# Side-chain replacements in a minibinder against a lipoyl-binding domain-containing protein

The starting design was a 63-residue, three-helix minibinder modelled against a lipoyl-binding domain-containing protein from Polycladospora coralii. All structures were predicted, and every effect on binding was computed from them rather than measured.

Target sequence (possibly a single domain of the protein): MIVRINRIKNSNSRGTIVEVASDYGTIEATWMGEVPDLQKLYDVEFDIPIKLRWGNEIKKSNHNSYSIYSFSESTCLIGKIVSSDRVDNCTLFKIGNSNVLLETIGEVYEAGSMIEVTTPEVLLYNTHV

Starting design: MSRYVDRQIKRAEALAASGEPSKGSRDFIRAYLPYLRERREKARGTDDEADYERVIAYYEALL

The predicted pose of the binder on its target:
């Protein structure tokens, strides 16, 4: 996903806290590795470092469009289920053309469903593309 | 990117260690590989190309 660095905040145990803007919204996230440059565009991979429960962190969404936003101490991501696997507890989640691998627990929703994912933290990895 | 790749490989190794992947796990891998291959093509000529190649190779070996 292409993001622009709007703000560089403080650090946490994993990396640098940044505010980033994308075509789908603006979020606060943890930037992994070297501190990015302000207002620069990066092509990043997204990672959610926690296990997500169907019915808790993951809920069905009535929205038909992709969206990401931060609220209070959480980030919300609205996207589509591409594929889910109950055996290894993984879900492939898409936001536009960007895929995110989710670690999931519980009853899987149908592929093609729009879902809302809520997480306290999103990790961003620069791909140097 | 090495930490991202290491996390993906660790997941693929866990799948291999549990025995033969299920049909659901293979279907998931088949859905994921086109995305990873597209990312590899974008990373061609960079240090990240080799990282994507490693992830792809691990998942392909499970099919």
């Amino acid at each position: 996903m292409i993001v622009r660095i709007n703000r560089i905040k403080n650090s946490n145990s994993r990396g640098t806290i940044v505010e980033v803007a994308s075509d789908y919204g603006t979020i606060e996230a943890t930037w992994m590795g070297e501190v990015p440059d302000l207002q620069k565009l990066y092509d990043v991979e997204f990672d959610i470092p926690i296990k997500l429960r169907w019915g808790n962190e993951i809920k069905k969404s009535n929205h038909n469009s992709y969206s990401i936003y931060s609220f209070s101490e959480s980030t919300c991501l609205i996207g589509k289920i591409v594929s889910s696997d109950r055996v290894d507890n993984c879900t492939l989640f898409k936001i536009g053309n960007s895929n995110v691998l989710l670690e999931t627990i519980g009853e899987v929703y149908e592929a093609g469903s729009m879902i809302e994912v809520t997480t306290p933290e999103v990790l961003l990895y620069n791909t140097h593309v | 990117m090495s930490r991202y790749v290491d996390r993906q490989i660790k997941r693929a190794e866990a799948l291999a260690a549990s025995g033969e992947p299920s049909k659901g796990s293979r279907d998931f891998i088949r859905a994921y590989l086109p995305y990873l291959r597209e990312r590899r093509e974008k990373a061609r000529g960079t240090d990240d190309e080799a990282d994507y190649e490693r992830v792809i190779a691990y998942y392909e070996a499970l099919l």

The binder lay across an acidic surface formed mostly by the target's strands. From helix 1, Tyr4 rested on target Glu45 and Tyr125, Arg7 formed a salt bridge with Asp47, and Leu15 met Asp88. From helix 2, Ser25 hydrogen-bonded to target Asp85, while Phe28 covered a patch around Cys90, Leu92 and Leu101. Further along, binder Tyr35 hydrogen-bonded to target Glu45, and Arg39 paired with Asp43 and Glu45. Helix 3 added contacts through Asp48 and Tyr52.

Each candidate was built on, and compared with, the best design so far, termed the template.

## 1. Y4H+R7K

When Y4H+R7K was introduced into the starting design, predicted binding declined. The candidate could not be placed reliably on the target, so the fate of the contacts with Glu45, Tyr125 and Asp47 was unknown. Histidine is smaller and more polar than tyrosine and may have packed less well, although the two replacements were not separated here.

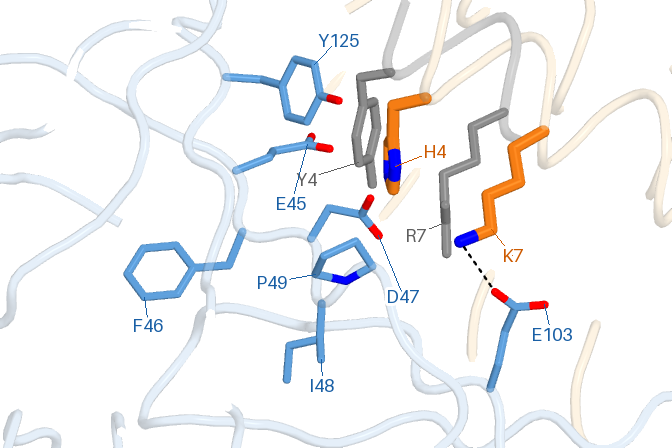
Y4H+R7K near target Glu45, Asp47, Glu103 and Tyr125, with old side chains in gray, new ones in orange and target residues in blue. The close-ups each come from a single predicted structure, whose polar contacts are dashed; a bond that most other predictions lack is treated as absent in the text.

## 2. G24H+A31F

The G24H+A31F candidate's engagement with the target likely faded, as modelled. In the template, Gly24 only grazed target Asp85, and Ala31 lay at the edge of Val82, Ser83 and Leu92. Rings at these small helix 2 positions may have crowded the interface, but no dependable pose was available to confirm this.

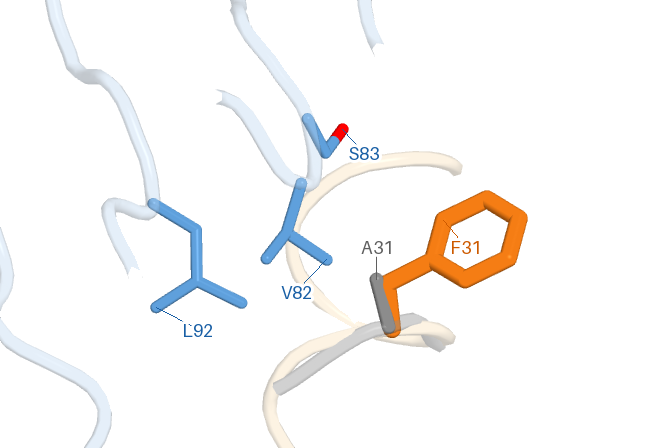
A31F beside target Val82, Ser83 and Leu92, with the candidate laid onto the template's pose.

## 3. Y4K

Introducing Y4K gave a decline in computed binding. The ring of binder Tyr4 had lain against target Glu45 and Tyr125, and with lysine the binder's placement became uncertain. A positive charge near Glu45 might seem attractive, but it apparently could not substitute for a broad aromatic surface.

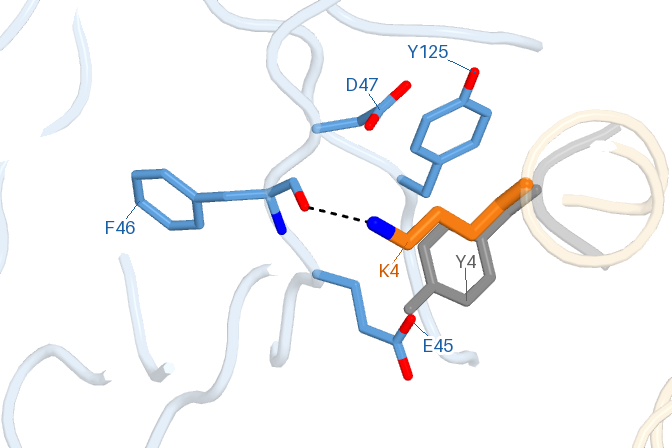
Y4K with target Glu45, Phe46, Asp47 and Tyr125.

## 4. S25R+A31T

The S25R+A31T candidate showed reduced binding in the prediction. Binder Ser25 had hydrogen-bonded to target Asp85 through both backbone and side chain, a close approach that a long arginine may not allow. Threonine also brought a branched side chain, less suited to helices, near target Leu92. The new pose was unreliable, and either replacement could have been responsible.

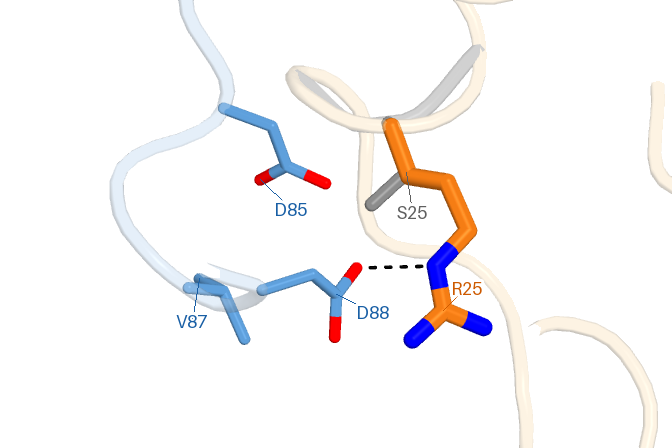
S25R with target Asp85, Val87 and Asp88.

## 5. Y4K+F28H

As a result of Y4K+F28H, predicted affinity was lost relative to the template. Binder Phe28 had covered target Ser83, Cys90, Thr91, Leu92 and Leu101, an uncharged patch that may suit histidine less well. No clear binding mode emerged. Because Y4K had been unfavorable alone, the cost of F28H could not be established.

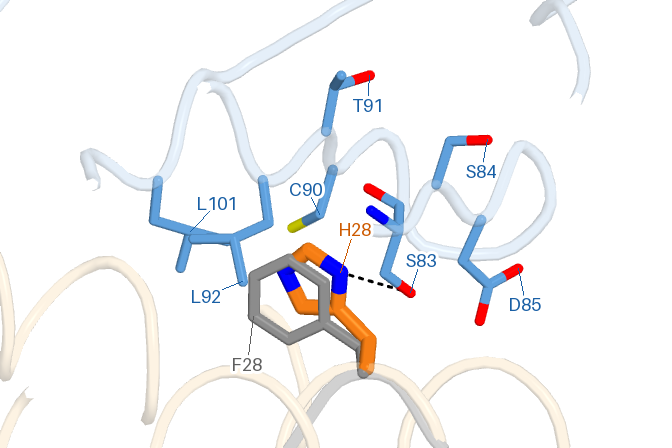
F28H among target Ser83, Cys90, Thr91, Leu92 and Leu101.

## 6. R39M+A43G

With R39M+A43G in the template, modelled binding declined. Methionine could not reproduce the salt bridges from binder Arg39 to target Asp43 and Glu45, a plausible reason why the complex became poorly defined. Binder Ala43 had only brushed target Val129, but glycine there may also have loosened helix 2.

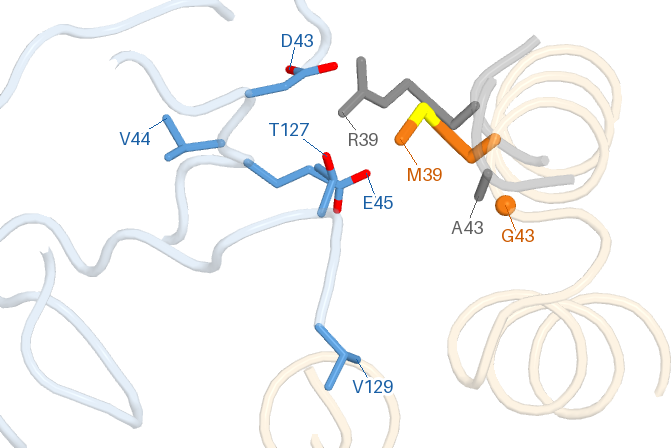
R39M+A43G with target Asp43, Glu45, Thr127 and Val129.

## 7. Y35H

The Y35H candidate's engagement with the target was predicted to weaken. Binder Tyr35 had hydrogen-bonded to target Glu45 while lying against Ser98 and Asn99. The shorter histidine probably could not span these residues, although its own contacts could not be assigned with confidence.

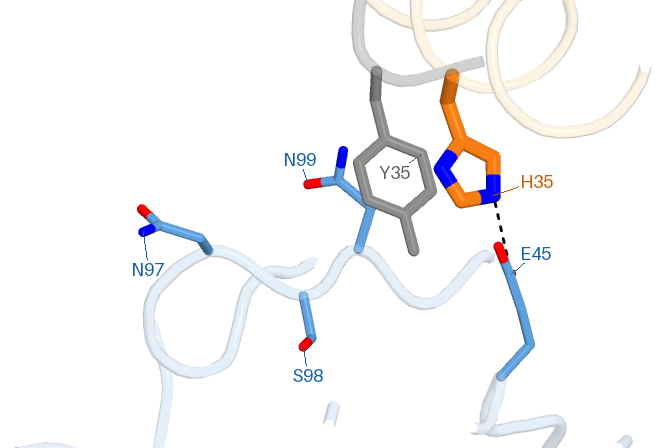
Y35H with target Glu45, Asn97, Ser98 and Asn99.

## 8. R7K+F28Y

Introducing R7K+F28Y produced essentially no shift in computed binding. Lys7 kept the salt bridge to target Asp47, and Tyr28 stayed on Cys90, Thr91 and Leu92 while losing Ser83 and Leu101. Preserving charge and aromatic character appeared to be tolerated, which pointed to Y4H as the likelier liability in candidate 1. The starting design remained the template.

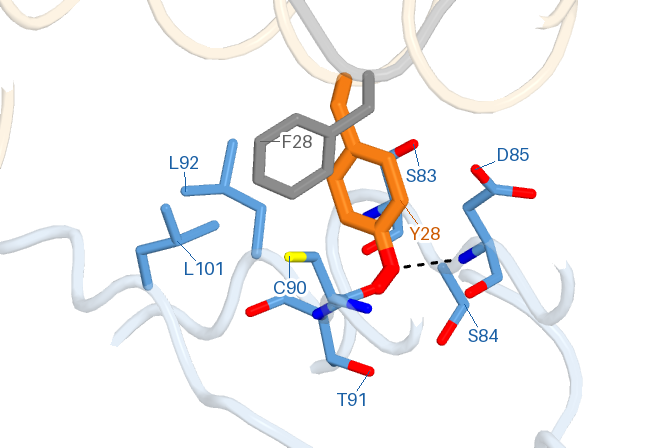
F28Y among target Ser83, Cys90, Thr91, Leu92 and Leu101.

## 9. S25H+K42E

The S25H+K42E candidate showed greatly reduced predicted binding. Histidine replaced the small serine that had bonded to target Asp85, and K42E reversed a charge beside target Val129, at the end of the site bearing Asp43 and Glu45. Crowding and repulsion were both plausible, but neither was isolated and no trustworthy pose was obtained.

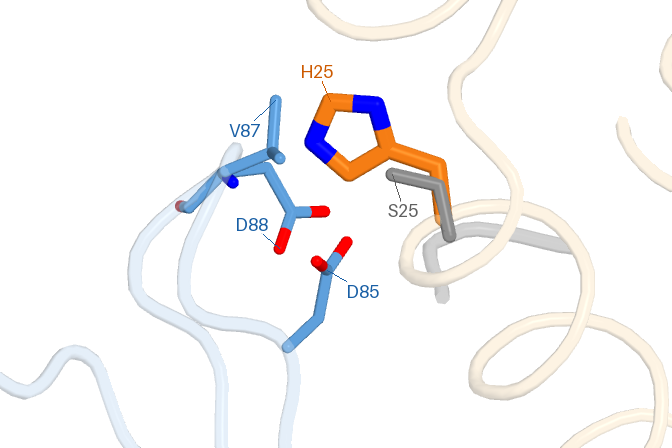
S25H beside target Asp85, Val87 and Asp88, with the candidate laid onto the template's pose.

## 10. L15R

As a result of L15R, predicted affinity was gained. Binder Leu15 had touched only target Asp88, whereas Arg15 lay against both Asp88 and Cys90. Greater reach and a positive charge beside an acidic loop probably helped, although no salt bridge was evident at position 15 in this model. The candidate became the template.

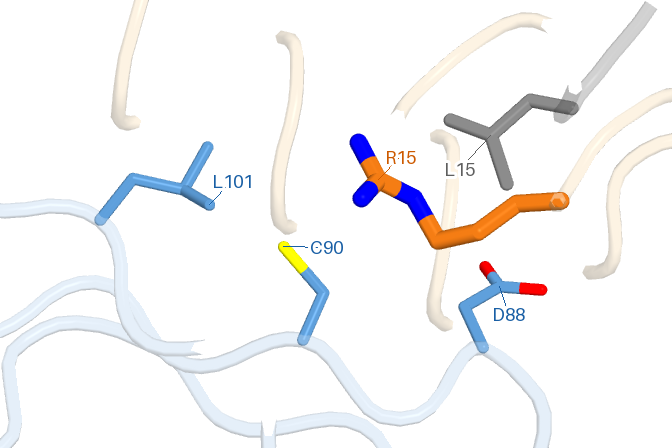
L15R with target Asp88, Cys90 and Leu101, with the old binder laid onto the new pose.

## 11. Y4F+K23E

When Y4F+K23E was introduced into the template, modelled binding improved. Phe4 kept the tyrosine's contacts with target Glu45, Asp47 and Tyr125, suggesting that the hydroxyl was dispensable. Position 23 made no lasting contact before or after.

Elsewhere, binder Arg7 gained a salt bridge to target Glu103, and Arg39 a hydrogen bond to the Asn99 backbone. Binder Tyr35 took over target Leu92 from Phe28 and gave up its hydrogen bond to Glu45, while Arg11 lost a salt bridge to Asp47. The gain could not be assigned to either replacement, and both were carried forward.

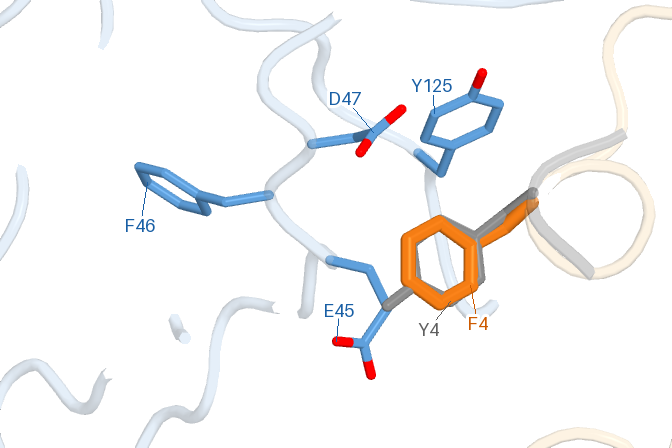
Y4F with target Glu45, Phe46, Asp47 and Tyr125.

## 12. R3L+R39Y

The R3L+R39Y candidate's predicted engagement faded sharply, and it found no convincing position on the target. Binder Arg3 had merely skimmed target Tyr125, whereas Arg39 had paired with Glu45 and bonded to the Asn99 backbone. Loss of Arg39 was therefore the likelier cause, consistent with candidate 6, though it was never replaced alone.

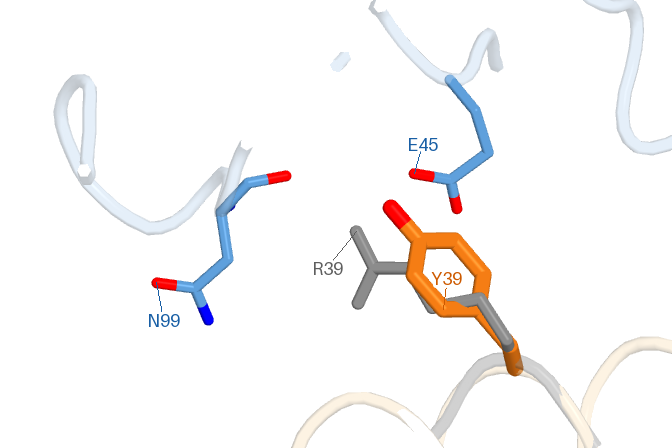
R39Y beside target Glu45 and Asn99, with the candidate laid onto the template's pose.

## 13. R7K+S18K

Introducing R7K+S18K brought an improvement in computed binding. Lys7 retained the salt bridge to target Asp47 and the hydrogen bond to the Ile48 backbone, but not the bridge to Glu103, and binder Phe4 lost touch with Asp47. Ser18 had made no stable contact, whereas Lys18 hydrogen-bonded to the backbone of target Val87. That added reach may explain the gain, since R7K had appeared in a neutral pair earlier, but S18K was not tested alone. Both replacements entered the template.

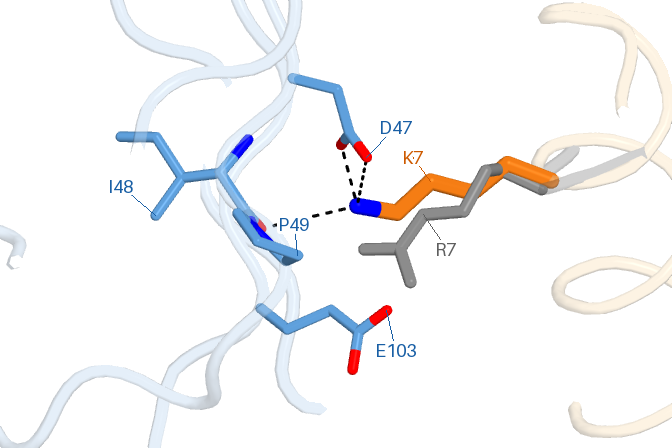
R7K with target Asp47, Ile48, Pro49 and Glu103.

## 14. R3E+V55I

The R3E+V55I candidate showed much weaker binding in the prediction. Glu3 settled against target Tyr125, which Arg3 had hardly reached, while position 55 stayed off the interface. The binder shifted, bringing Met1 onto target Glu45 and Thr127 and Gln8 into a hydrogen bond with Asp47. In exchange, Arg11 left target Leu101, Arg15 lost its salt bridge to Asp88, and Lys18 released Val87. Charge reversal near an acidic surface may have displaced helix 1, although a contribution from V55I could not be excluded.

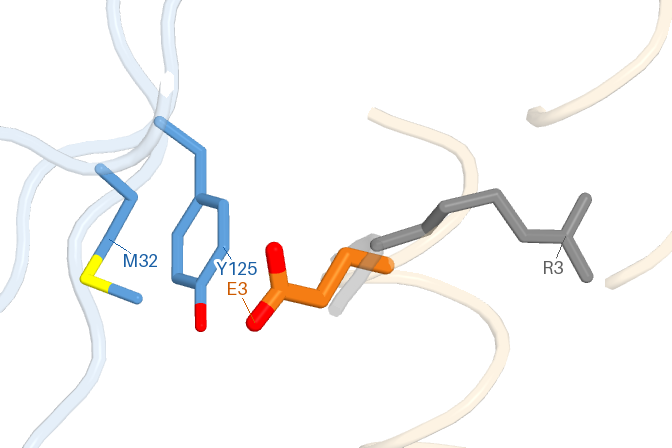
R3E with target Met32 and Tyr125.

## 15. E13K

As a result of E13K, predicted affinity fell. Neither Glu13 nor Lys13 made steady contact with the target, yet binder Arg39 lost its bond to the Asn99 backbone, and Lys42 lost its salt bridge to Glu45 and its contact with Thr127. Local contacts did not explain these distant changes. Added positive charge was evidently not sufficient in itself.

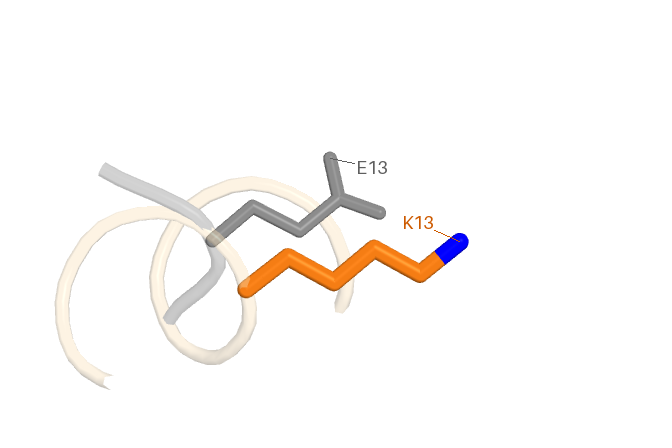
E13K, with no target residue close enough to be drawn.

## 16. I9L+Y58I

When I9L+Y58I was introduced into the template, modelled binding declined. Neither position engaged the target consistently before or after. Binder Arg15 gained a salt bridge to target Asp85, and Phe28 and Tyr32 replaced Tyr35 on Leu92, but Arg39 lost its bond to Asn99 and Lys42 its bridge to Glu45. Altered packing within the binder may have changed how helix 2 was presented. The template was retained.

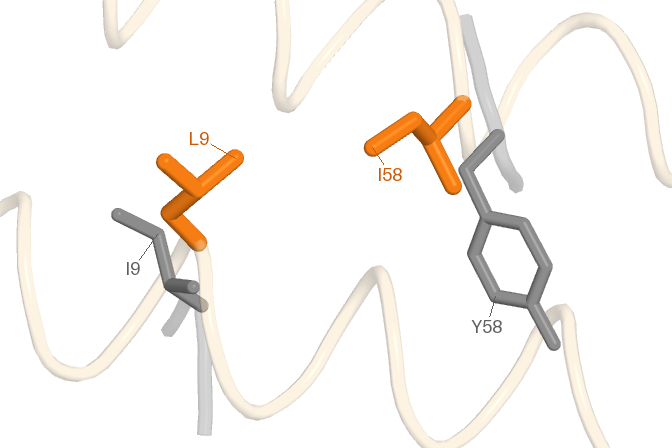
I9L+Y58I, with no target residue close enough to be drawn.

## Final design

The best design was candidate 13, which carried Y4F+R7K+L15R+S18K+K23E. It was predicted to bind far better than the starting design, and its interface was modelled with confidence.

Final sequence: MSRFVDKQIKRAEARAAKGEPSEGSRDFIRAYLPYLRERREKARGTDDEADYERVIAYYEALL

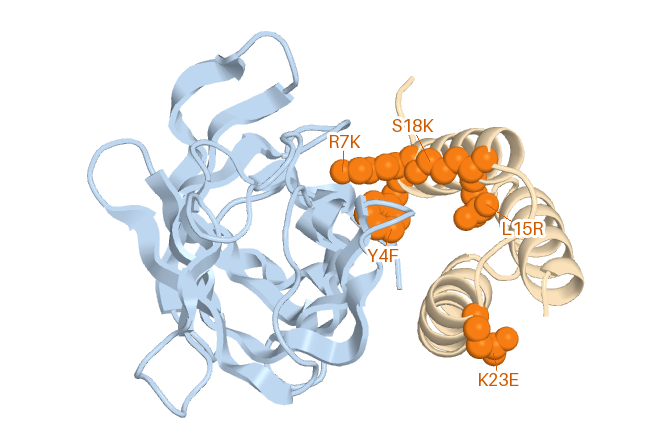
The whole final complex, with the target in pale blue, the binder in pale orange and side chains that differ from the start as orange spheres.

## What the predictions favored

The predictions favored aromatic packing surrounded by positive side chains that each reached a specific partner. On binder helix 1, Lys7 paired with target Asp47 (arginine also served), Arg11 with Glu103 and Arg15 with Asp88, while Lys18 reached the Val87 backbone. On helix 2, Arg39 and Lys42 engaged the acidic patch of target Asp43 and Glu45.

Phenylalanine or tyrosine suited binder position 4, against target Glu45 and Tyr125, and position 28, over Cys90 and Thr91. Binder Tyr32 and Tyr35 covered target Leu101 and Leu92, respectively, and the small Ser25 supplied a hydrogen bond to Asp85.

Single replacements argued against lysine at binder positions 4 and 13 and histidine at 35. Paired replacements argued, less conclusively, against histidine at 4, larger side chains at 24, 25 and 31, removal of Arg39, and acidic residues at 3 or 42. Because changes away from the interface also weakened predicted binding, the models favored preserving the supporting helices and adding positive charge where it could reach a target carboxylate or backbone carbonyl.